The target is an MPN domain-containing protein from Planctomycetia, possibly a single domain of a longer chain. Its site is a stretch of strands and neighbouring loops, where hydrophobic side chains lie among polar and charged ones.

Target sequence: MITDGLQEEFHVVTLDTKHRMIGSHQITVGTLDASLVHPREVFRRAIRDASSCILLAHNHPSGDHAPSREDIEVTDRLTKAGQVVGINVLDHIVVAREGCVSIREYV

The binder is a nanobody of 125 residues, starting as: QVQLVESGGGSVQAGGSLRLSCAASGSISSFFAVGWFRQAPGKEREGVAALLPFINNAYYANSVKGRFTVSLDNAKNTVYLQMNSLKPEDTALYYCAATNVFPLELLRPESYDYWGQGTQVTVSA

Structure prediction before any mutation:
């Protein structure tokens, strides 16, 4: 099903050792709030997919693709949790109509 | 293993429209990105449009914004490029491409692993 993109969606993309997509999981719908993106839900999906690492993505339906404070905050929290769990967060991609922005460089 | 097949090319007069199709052997939703590229004789291959199926977002080269639209039909496992208000400078061989590794630059050919054979679009004045 194709969403119309009118609401913010936060996704976790699970990746294998070659950084190829295993799955994509929508975690939240609605305005991104860092306190509502729980590490336990993100990493439950990552562990179940037997992920090597994960990529975070969310869209800005009609806004600027510049990272917000919430985007940076959620990235920091999940990165720290991933270090403890052993499943690294490679990057957080802000997806907007005018382009994509990597909060962290993807290499 | 992964195969992409373009169709829908042809000849049209300036101001006309064409719709290109890209059918994939695997699920389109398993790709990070599906892109449309084009190459005119004597020029380098350039990005036209890209779609991120997993989050349903699309991007366009400045030269085609407002005229071209990329879309996905999950039921048919097909990506479309609707090309309106065609100009002679849109004449090119058009390629569908896909990658299952996140592309750093969505409209760069180097970001894509799988390619179709291309479909010719010719726009006469």
């Amino acid at each position: 099903m194709i969403t119309d993109g009118l609401q913010e969606e936060f996704h976790v993309v699970t990746l294998d050792t070659k950084h190829r997509m295993i799955g994509s999981h929508q975690i939240t719908v609605g305005t991104l709030d860092a306190s509502l993106v729980h590490p336990r839900e993100v990493f439950r999906r990552a562990i179940r997919d037997a992920s090597s690492c994960i990529l975070l993505a969310h869209n800005h339906p009609s806004g600027d693709h510049a990272p917000s404070r919430e985007d940076i905050e959620v990235t920091d929290r999940l990165t720290k949790a991933g270090q403890v769990v052993g499943i690294n967060v490679l990057d957080h991609i802000v997806v907007a109509r005018e382009g994509c922005v990597s909060i962290r460089e993807y290499v | 293993q992964v195969q992409l097949v373009e169709s829908g090319g042809g000849s049209v007069q300036a101001g006309g429209s064409l719709r290109l199709s890209c059918a994939a052997s695997g699920s389109i939703s398993s790709f990070f990105a599906v892109g449309w590229f084009r190459q005119a004789p004597g020029k380098e291959r350039e990005g036209v449009a890209a779609l991120l199926p997993f989050i349903n977002n699309a991007y366009y080269a400045n030269s085609v914004k407002g005229r071209f639209t990329v879309s996905l039909d999950n039921a048919k496992n097909t990506v479309y490029l609707q090309m309106n208000s065609l100009k002679p400078e849109d004449t090119a061989l058009y390629y569908c491409a896909a990658t299952n590794v996140f592309p750093l630059e969505l409209l760069r050919p180097e970001s894509y692993d799988y390619w179709g054979q291309g479909t010719q679009v010719t726009v006469s004045a």

Numbering runs sequentially along each chain, without an antibody scheme. Mutations are always in the binder, and target residues are marked as such. Each candidate is made from, and compared with, the best design so far, called the parent. All structures and binding outcomes here are computed, not measured.

Candidate 1 makes p.Ile55Gln and p.Ala58Asp in CDR2. Ile55 rests against target His11, Ala57, His58, Asn59 and Val95, while Ala58 grazes target Arg97. What happens to predicted binding?

Result: Decline, and a large one. No reliable pose emerges. Making a well-packed side chain polar may be costly, though the added charge could also matter.

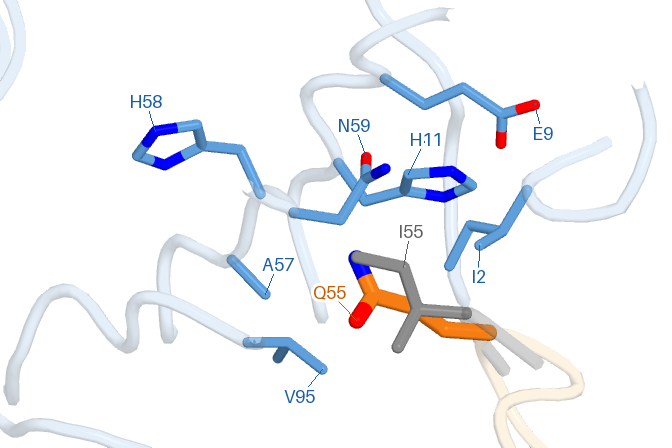
The p.Ile55Gln site, with the old side chain gray, the new one orange, and target residues including His11, Asn59 and Val95 blue. Here and below, any dashes link polar atoms that lie close in one sampled model; a bond that most other predictions lack is treated as absent in the text.

Candidate 2 brings p.Leu52Phe and p.Asn57Gln to CDR2, where both old residues lean on target Val95. Is the pair predicted to enhance affinity, reduce it or leave it alone?

Result: Affinity-enhancing in the model, so both mutations enter the parent. Both positions keep that contact, Phe52 also reaches target Cys100, and binder Val101 meets target Arg20. The larger ring plausibly covers more hydrophobic surface, but its share is not isolated.

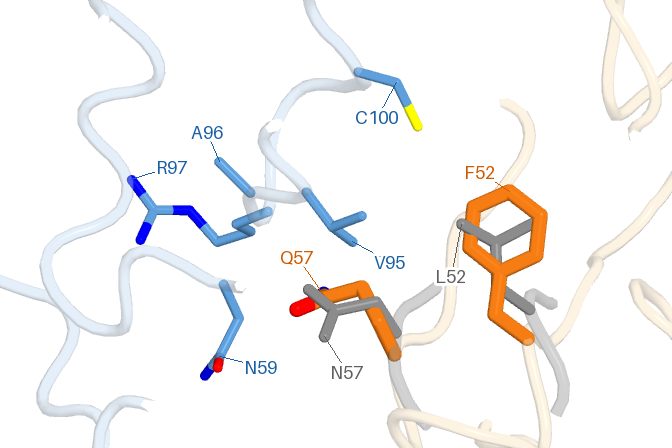
Mutations p.Asn57Gln and p.Leu52Phe with target Asn59, Val95 and Cys100.

Candidate 3 pairs p.Ile55Pro with p.Phe102Trp in CDR3. Ile55 now touches target His11, His58 and Asn59, and Phe102 touches target Ile93. Tighter, looser or the same?

Result: Much looser, by prediction. Trp102 adds target Leu55, but Pro55 gives up target His11 and His58, and binder Phe54 leaves target Val13 and Met21. Proline's constrained backbone may distort CDR2.

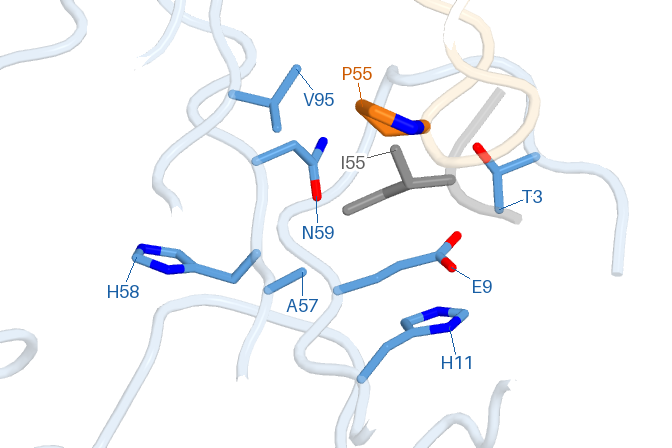
Mutation p.Ile55Pro with target His11, His58, Asn59 and Val95.

Candidate 4 makes p.Phe54Gln and p.Phe102Met. Phe54, in CDR2, sits among target His11, Val13, Met21, Ser24 and Ala57; Phe102 meets target Ile93. True or false: this favors binding?

Result: False; it is predicted to disfavor binding strongly. The binder cannot be placed with confidence. Glutamine probably cannot replace a ring in that largely nonpolar patch, although Met102 may contribute.

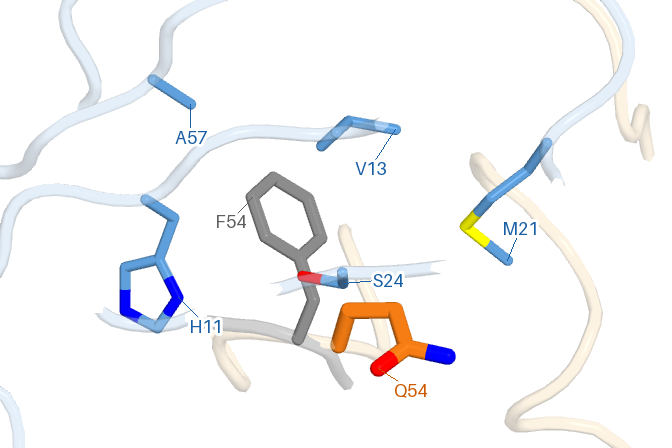
Mutation p.Phe54Gln with target His11, Val13, Met21, Ser24 and Ala57.

Candidate 5 combines p.Ile55Met and p.Gln57Asn. Ile55 contacts target His11, His58 and Asn59, and Gln57 contacts target Val95. Which word describes the expected effect on binding?

Result: Decline. Both positions keep their partners, yet the pose shifts, binder Phe32 loses target Leu15, and binder Lys65 approaches target Arg97. Repulsion between those positive charges may be part of the cost.

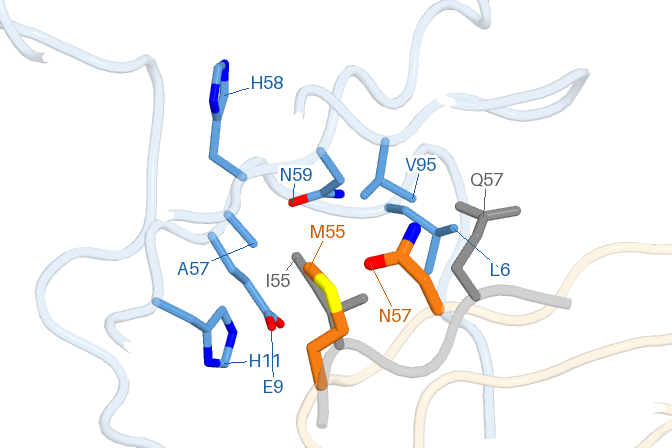
Mutations p.Ile55Met and p.Gln57Asn with target His11, His58, Asn59 and Val95.

Candidate 6 combines p.Ile55Met and p.Phe102Tyr. Ile55 has those same partners, and Phe102 lies against target Ile93. Would you class this as affinity-enhancing, reducing or neutral?

Result: Affinity-enhancing, as computed, and both mutations are carried forward. Met55 contacts target His11, Ala57 and Val95. Tyr102 nestles against target Leu55, Leu90, Asp91 and Ile93, hydrogen-bonds to that aspartate, and forms a backbone-to-backbone hydrogen bond with target His19. Tyrosine seems suited to a hydrophobic patch with an acidic rim, though Met55 may share the credit.

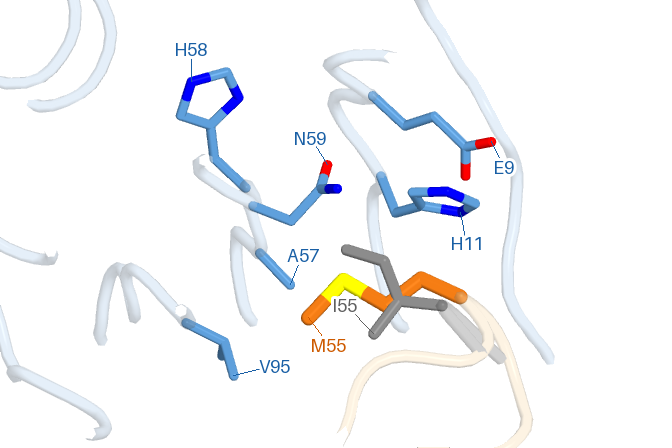
Mutation p.Ile55Met with target His11, Ala57 and Val95.

Candidate 7 changes CDR1 with p.Phe31Trp and p.Phe32Gln. Phe31 only brushes target Met21, whereas Phe32 presses on target Met21 and Leu55. What is your verdict: tighter, looser or the same?

Result: Far looser in the prediction, with no dependable pose. Losing the hydrophobic packing of Phe32 is a likely cause, but the bulkier Trp31 cannot be excluded.

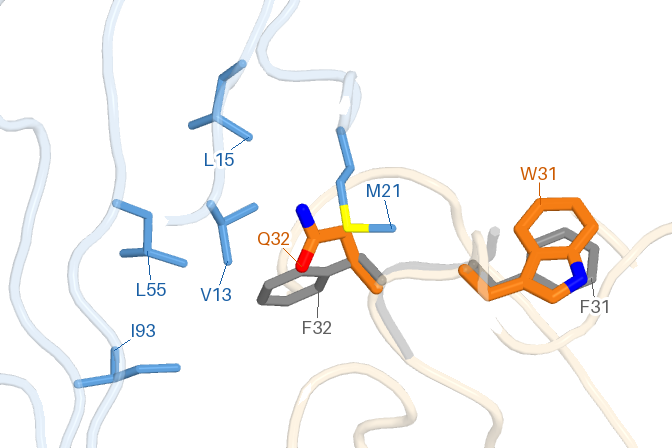
Mutations p.Phe32Gln and p.Phe31Trp, laid onto the parent's pose, with target Met21 and Leu55.

Candidate 8 makes p.Asn100Leu and p.Val101Thr in CDR3. The Asn100 backbone hydrogen-bonds to that of target Met21, and Val101 touches target His19 and Arg20. Is it true that binding would benefit?

Result: False; predicted binding suffers greatly. These contacts survive and Leu100 adds target Arg20, while binder Gln57 loses a hydrogen bond to target Asn59. The contacts do not readily explain so large a drop.

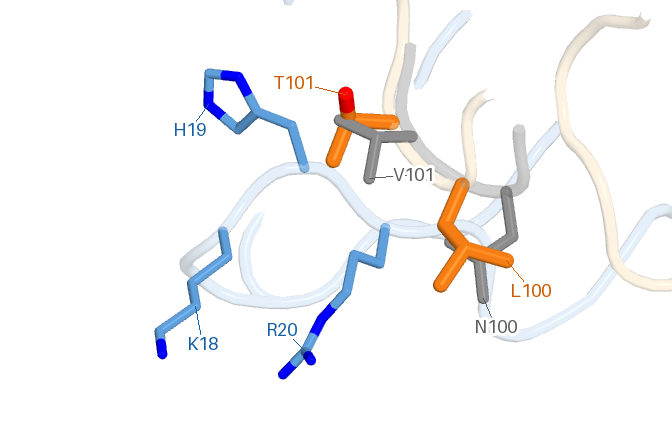
Mutations p.Val101Thr and p.Asn100Leu with target Lys18, His19 and Arg20.

Candidate 9 joins p.Ser30Phe in CDR1 to p.Val101Gln. Ser30 skims target Met21, and Val101 rests on target His19 and Arg20. What is the modelled consequence for binding?

Result: Decline. Phe30 remains peripheral. Gln101 keeps target Arg20 but trades packing on target His19 for a hydrogen bond to the backbone of target Lys18. That bond may not repay the cost of stripping water from a polar side chain.

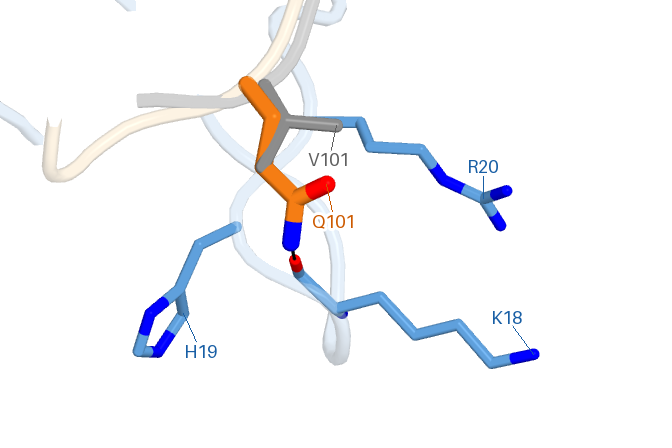
Mutation p.Val101Gln with target Lys18, His19 and Arg20.

Candidate 10 makes p.Gln57Arg and p.Tyr102Phe. Gln57 hydrogen-bonds to target Asn59 and touches target Val95; Tyr102 bonds to target His19 and Asp91. Does predicted affinity rise, fall or hold?

Result: It falls sharply. Arg57 finds a salt bridge with target Glu9 and a hydrogen bond to the backbone of target Gln7, but abandons the old partners. Phe102 loses both of tyrosine's bonds. The new salt bridge apparently cannot cover these losses.

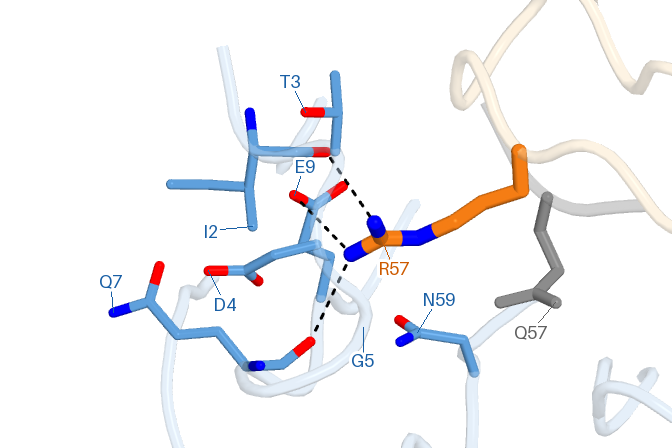
Mutation p.Gln57Arg with target Gln7, Glu9 and Asn59.

Candidate 11 carries p.Gln57Trp and p.Val101Ile. Gln57 engages target Asn59 and Val95, and Val101 engages target His19 and Arg20. Should binding be tighter, looser or the same?

Result: About the same by prediction, so the parent stays. Trp57 spreads over target Val95, Ala96, Gly99 and Cys100, bonding to the alanine's backbone. Ile101 keeps only target Arg20, and framework Lys65 of the binder loses target Glu98. Gains and losses may cancel.

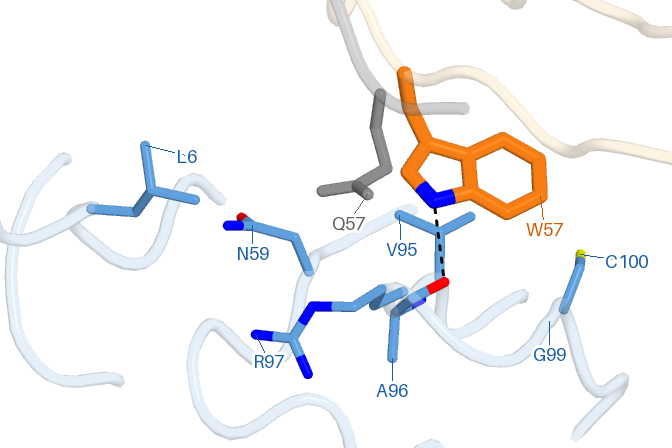
Mutation p.Gln57Trp with target Val95, Ala96, Gly99 and Cys100.

Candidate 12 makes p.Phe31Met and p.Asn100Thr. Phe31 grazes target Met21, whose backbone bonds to that of binder Asn100. True or false: the pair favors binding?

Result: False; the model strongly disfavors it. Both contacts persist, although binder Gln57 loses its bond to target Asn59. The cause is unclear; the loops' preferred shapes may be affected.

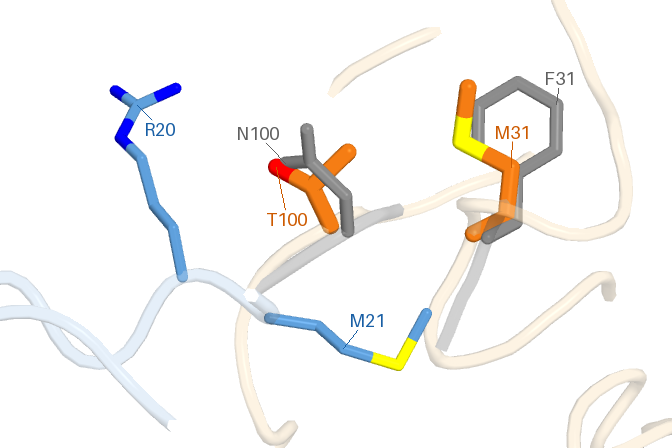
Mutations p.Asn100Thr and p.Phe31Met with target Arg20 and Met21.

Candidate 13 introduces p.Ser30Asn and p.Phe32Glu. Ser30 lightly meets target Met21, while Phe32 lies on target Met21 and Leu55. Which verdict fits the predicted change in binding?

Result: Decline, a steep one. The pose moves, Asn30 has no consistent partner, and Glu32 merely skirts target His19, Arg20 and Met21. As with Gln32, a polar side chain seems a poor match for this greasy surface.

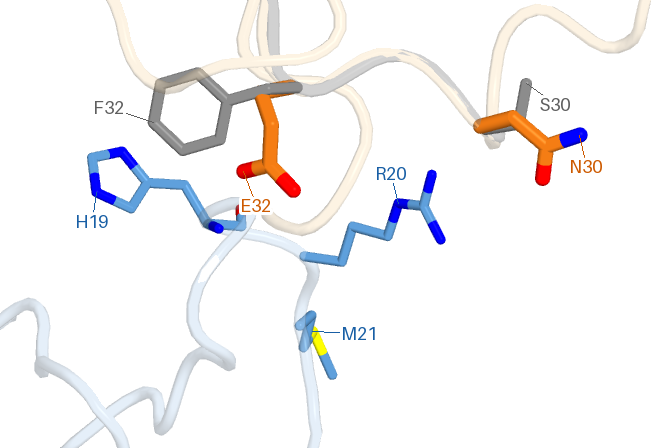
Mutations p.Phe32Glu and p.Ser30Asn, with the parent laid onto the new pose, beside target His19, Arg20 and Met21.

Candidate 14 makes p.Phe52Leu and p.Tyr102Phe. Phe52 covers target Ile93, Val95 and Cys100, and Tyr102 bonds to target His19 and Asp91. Is this affinity-enhancing, reducing or neutral?

Result: Affinity-reducing in the model. Leu52 retains only target Val95, and Phe102 touches target Leu55, Ile93 and Cys100 without either hydrogen bond. Less coverage and less polar anchoring could both contribute.

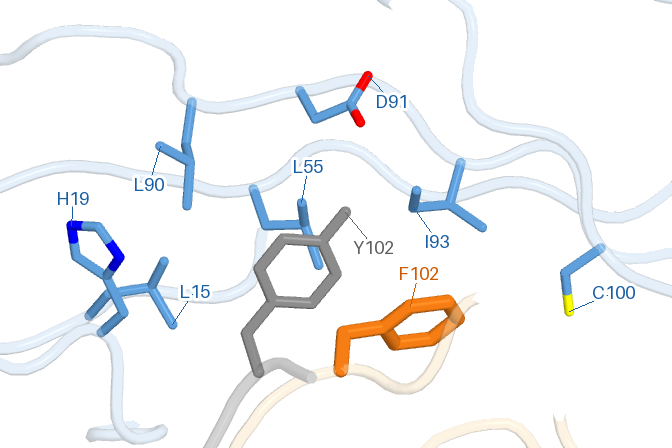
Mutation p.Tyr102Phe with target His19, Leu55, Asp91 and Ile93.

Candidate 15 puts p.Ser30Lys and p.Phe31Gln into CDR1. Both old residues make only glancing contact with target Met21. Do you expect tighter, looser or unchanged binding?

Result: Much looser, as computed. Both remain marginal, with Lys30 also brushing target Ile22, but binder Met55 loses target Ala57 and binder Gln57 loses target Asn59. The effect may be indirect, perhaps because Phe31 supports the loops.

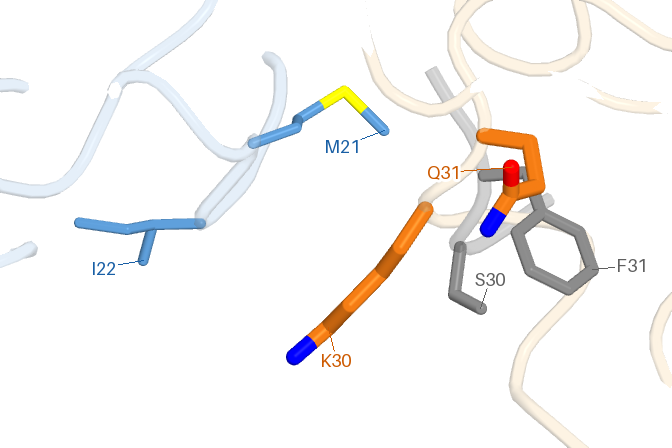
Mutations p.Ser30Lys and p.Phe31Gln with target Met21 and Ile22.

Candidate 16 pairs p.Ala58Ser with p.Tyr102Phe. Ala58 scarcely reaches target Ala96 and Arg97; Tyr102 bonds to target His19 and Asp91. Is it true that this would favor binding?

Result: False; it is expected to disfavor binding. Ser58 just grazes target Arg97, and Phe102 again lacks both bonds. Every return to phenylalanine so far has lost ground, which points to the hydroxyl, though a second mutation always comes along.

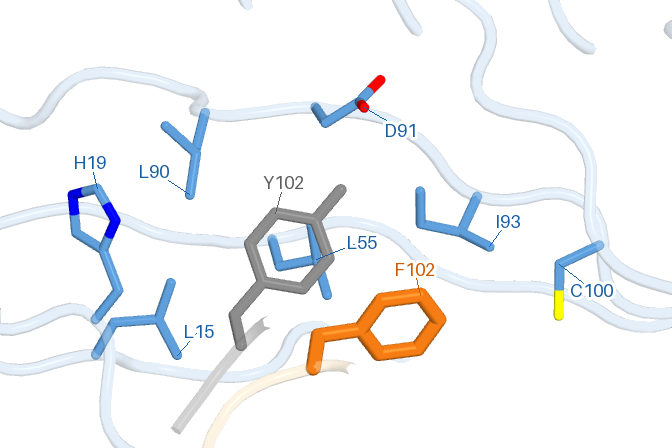
Mutation p.Tyr102Phe with target Leu55, Asp91, Ile93 and Cys100.

Candidate 17 makes p.Ser29Tyr in CDR1 and p.Ala58Met. Ser29 skims target Met21, and Ala58 skims target Ala96 and Arg97. How does predicted binding respond?

Result: Decline, by a wide margin. Tyr29 stays at the fringe and Met58 finds no lasting contact, while binder Phe52 loses target Ile93 and binder Lys65 loses target Glu98. The extra bulk may unsettle existing contacts.

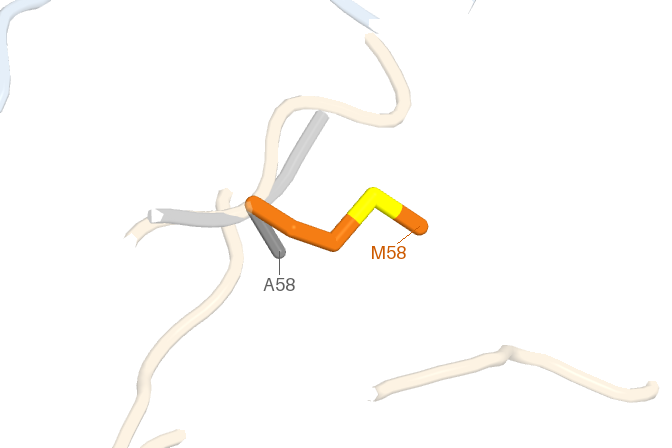
Mutation p.Ala58Met, with the parent laid onto the new pose and no target residue near enough to draw.

Candidate 18 combines p.Asn100Leu and p.Pro103Thr in CDR3. Asn100 shares a backbone hydrogen bond with target Met21, and Pro103 has no regular target partner. Is affinity enhanced, reduced or unaffected?

Result: Enhanced, by prediction, and both mutations are kept. Leu100 preserves the bond and adds target Arg20. Thr103 makes no steady contact, but binder Tyr102 gains target Leu15 and binder Leu104 gains target Ile93. Removing proline may let the loop settle closer. Leu100 also appears in the much poorer candidate 8, so the accompanying mutation evidently matters.

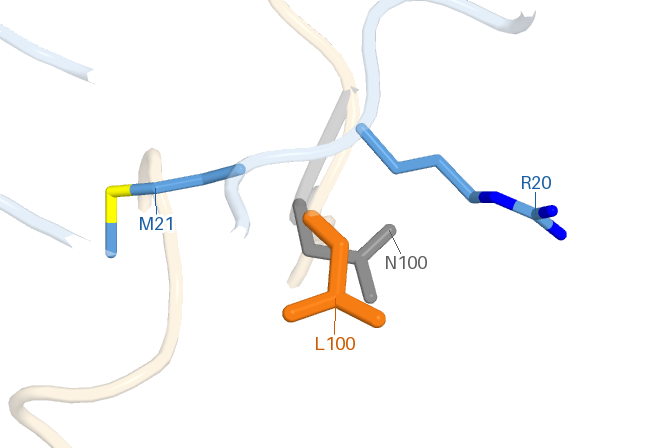
Mutation p.Asn100Leu with target Arg20 and Met21.

Candidate 18 is the best design overall, carrying p.Leu52Phe, p.Ile55Met, p.Asn57Gln, p.Asn100Leu, p.Phe102Tyr and p.Pro103Thr. It is predicted to bind far better than the start, with a confidently modelled interface.

Final sequence: QVQLVESGGGSVQAGGSLRLSCAASGSISSFFAVGWFRQAPGKEREGVAALFPFMNQAYYANSVKGRFTVSLDNAKNTVYLQMNSLKPEDTALYYCAATLVYTLELLRPESYDYWGQGTQVTVSA

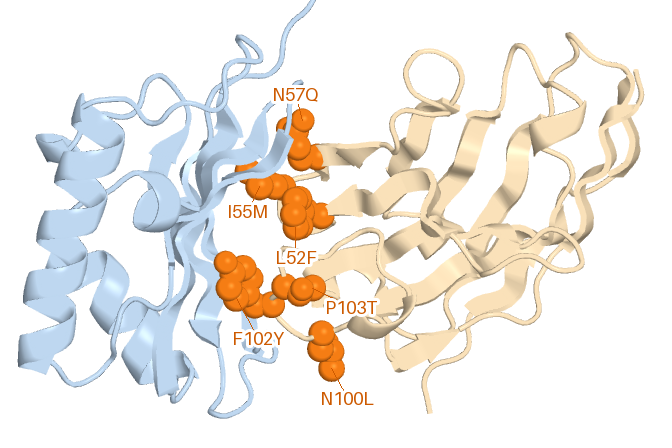
The whole final complex, with the target pale blue, the binder pale orange and side chains that differ from the start as orange spheres.

What, then, does this target want? The predictions favor hydrophobic coverage of its strands, secured by hydrogen bonds at the edge. In CDR1 and CDR2, that means aromatic rings: Phe32 on target Met21 and Leu55, Phe52 on target Val95 and Cys100, and Phe54 around target His11, Val13 and Ala57. Position 55 suits a flexible hydrophobic residue such as methionine, and position 57 accepts uncharged glutamine or tryptophan.

In CDR3, the predictions favor nonpolar residues at 100 and 101 against target Arg20, backbone bonds to target His19 and Met21, and Tyr102, which combines packing with a bond to target Asp91. Threonine at 103 is favored together with Leu100, with Leu104 reaching target Ile93 and Ser102.

Because mutations come in pairs, the warnings are inferences. The predictions argue against polar replacements at binder positions 32, 54 and 101, glutamine or proline at 55, arginine at 57, and removing the hydroxyl at 102. They also discourage treating positions 29 to 31 and 58 as free: these hardly touch the target, yet every candidate that changes them fares worse.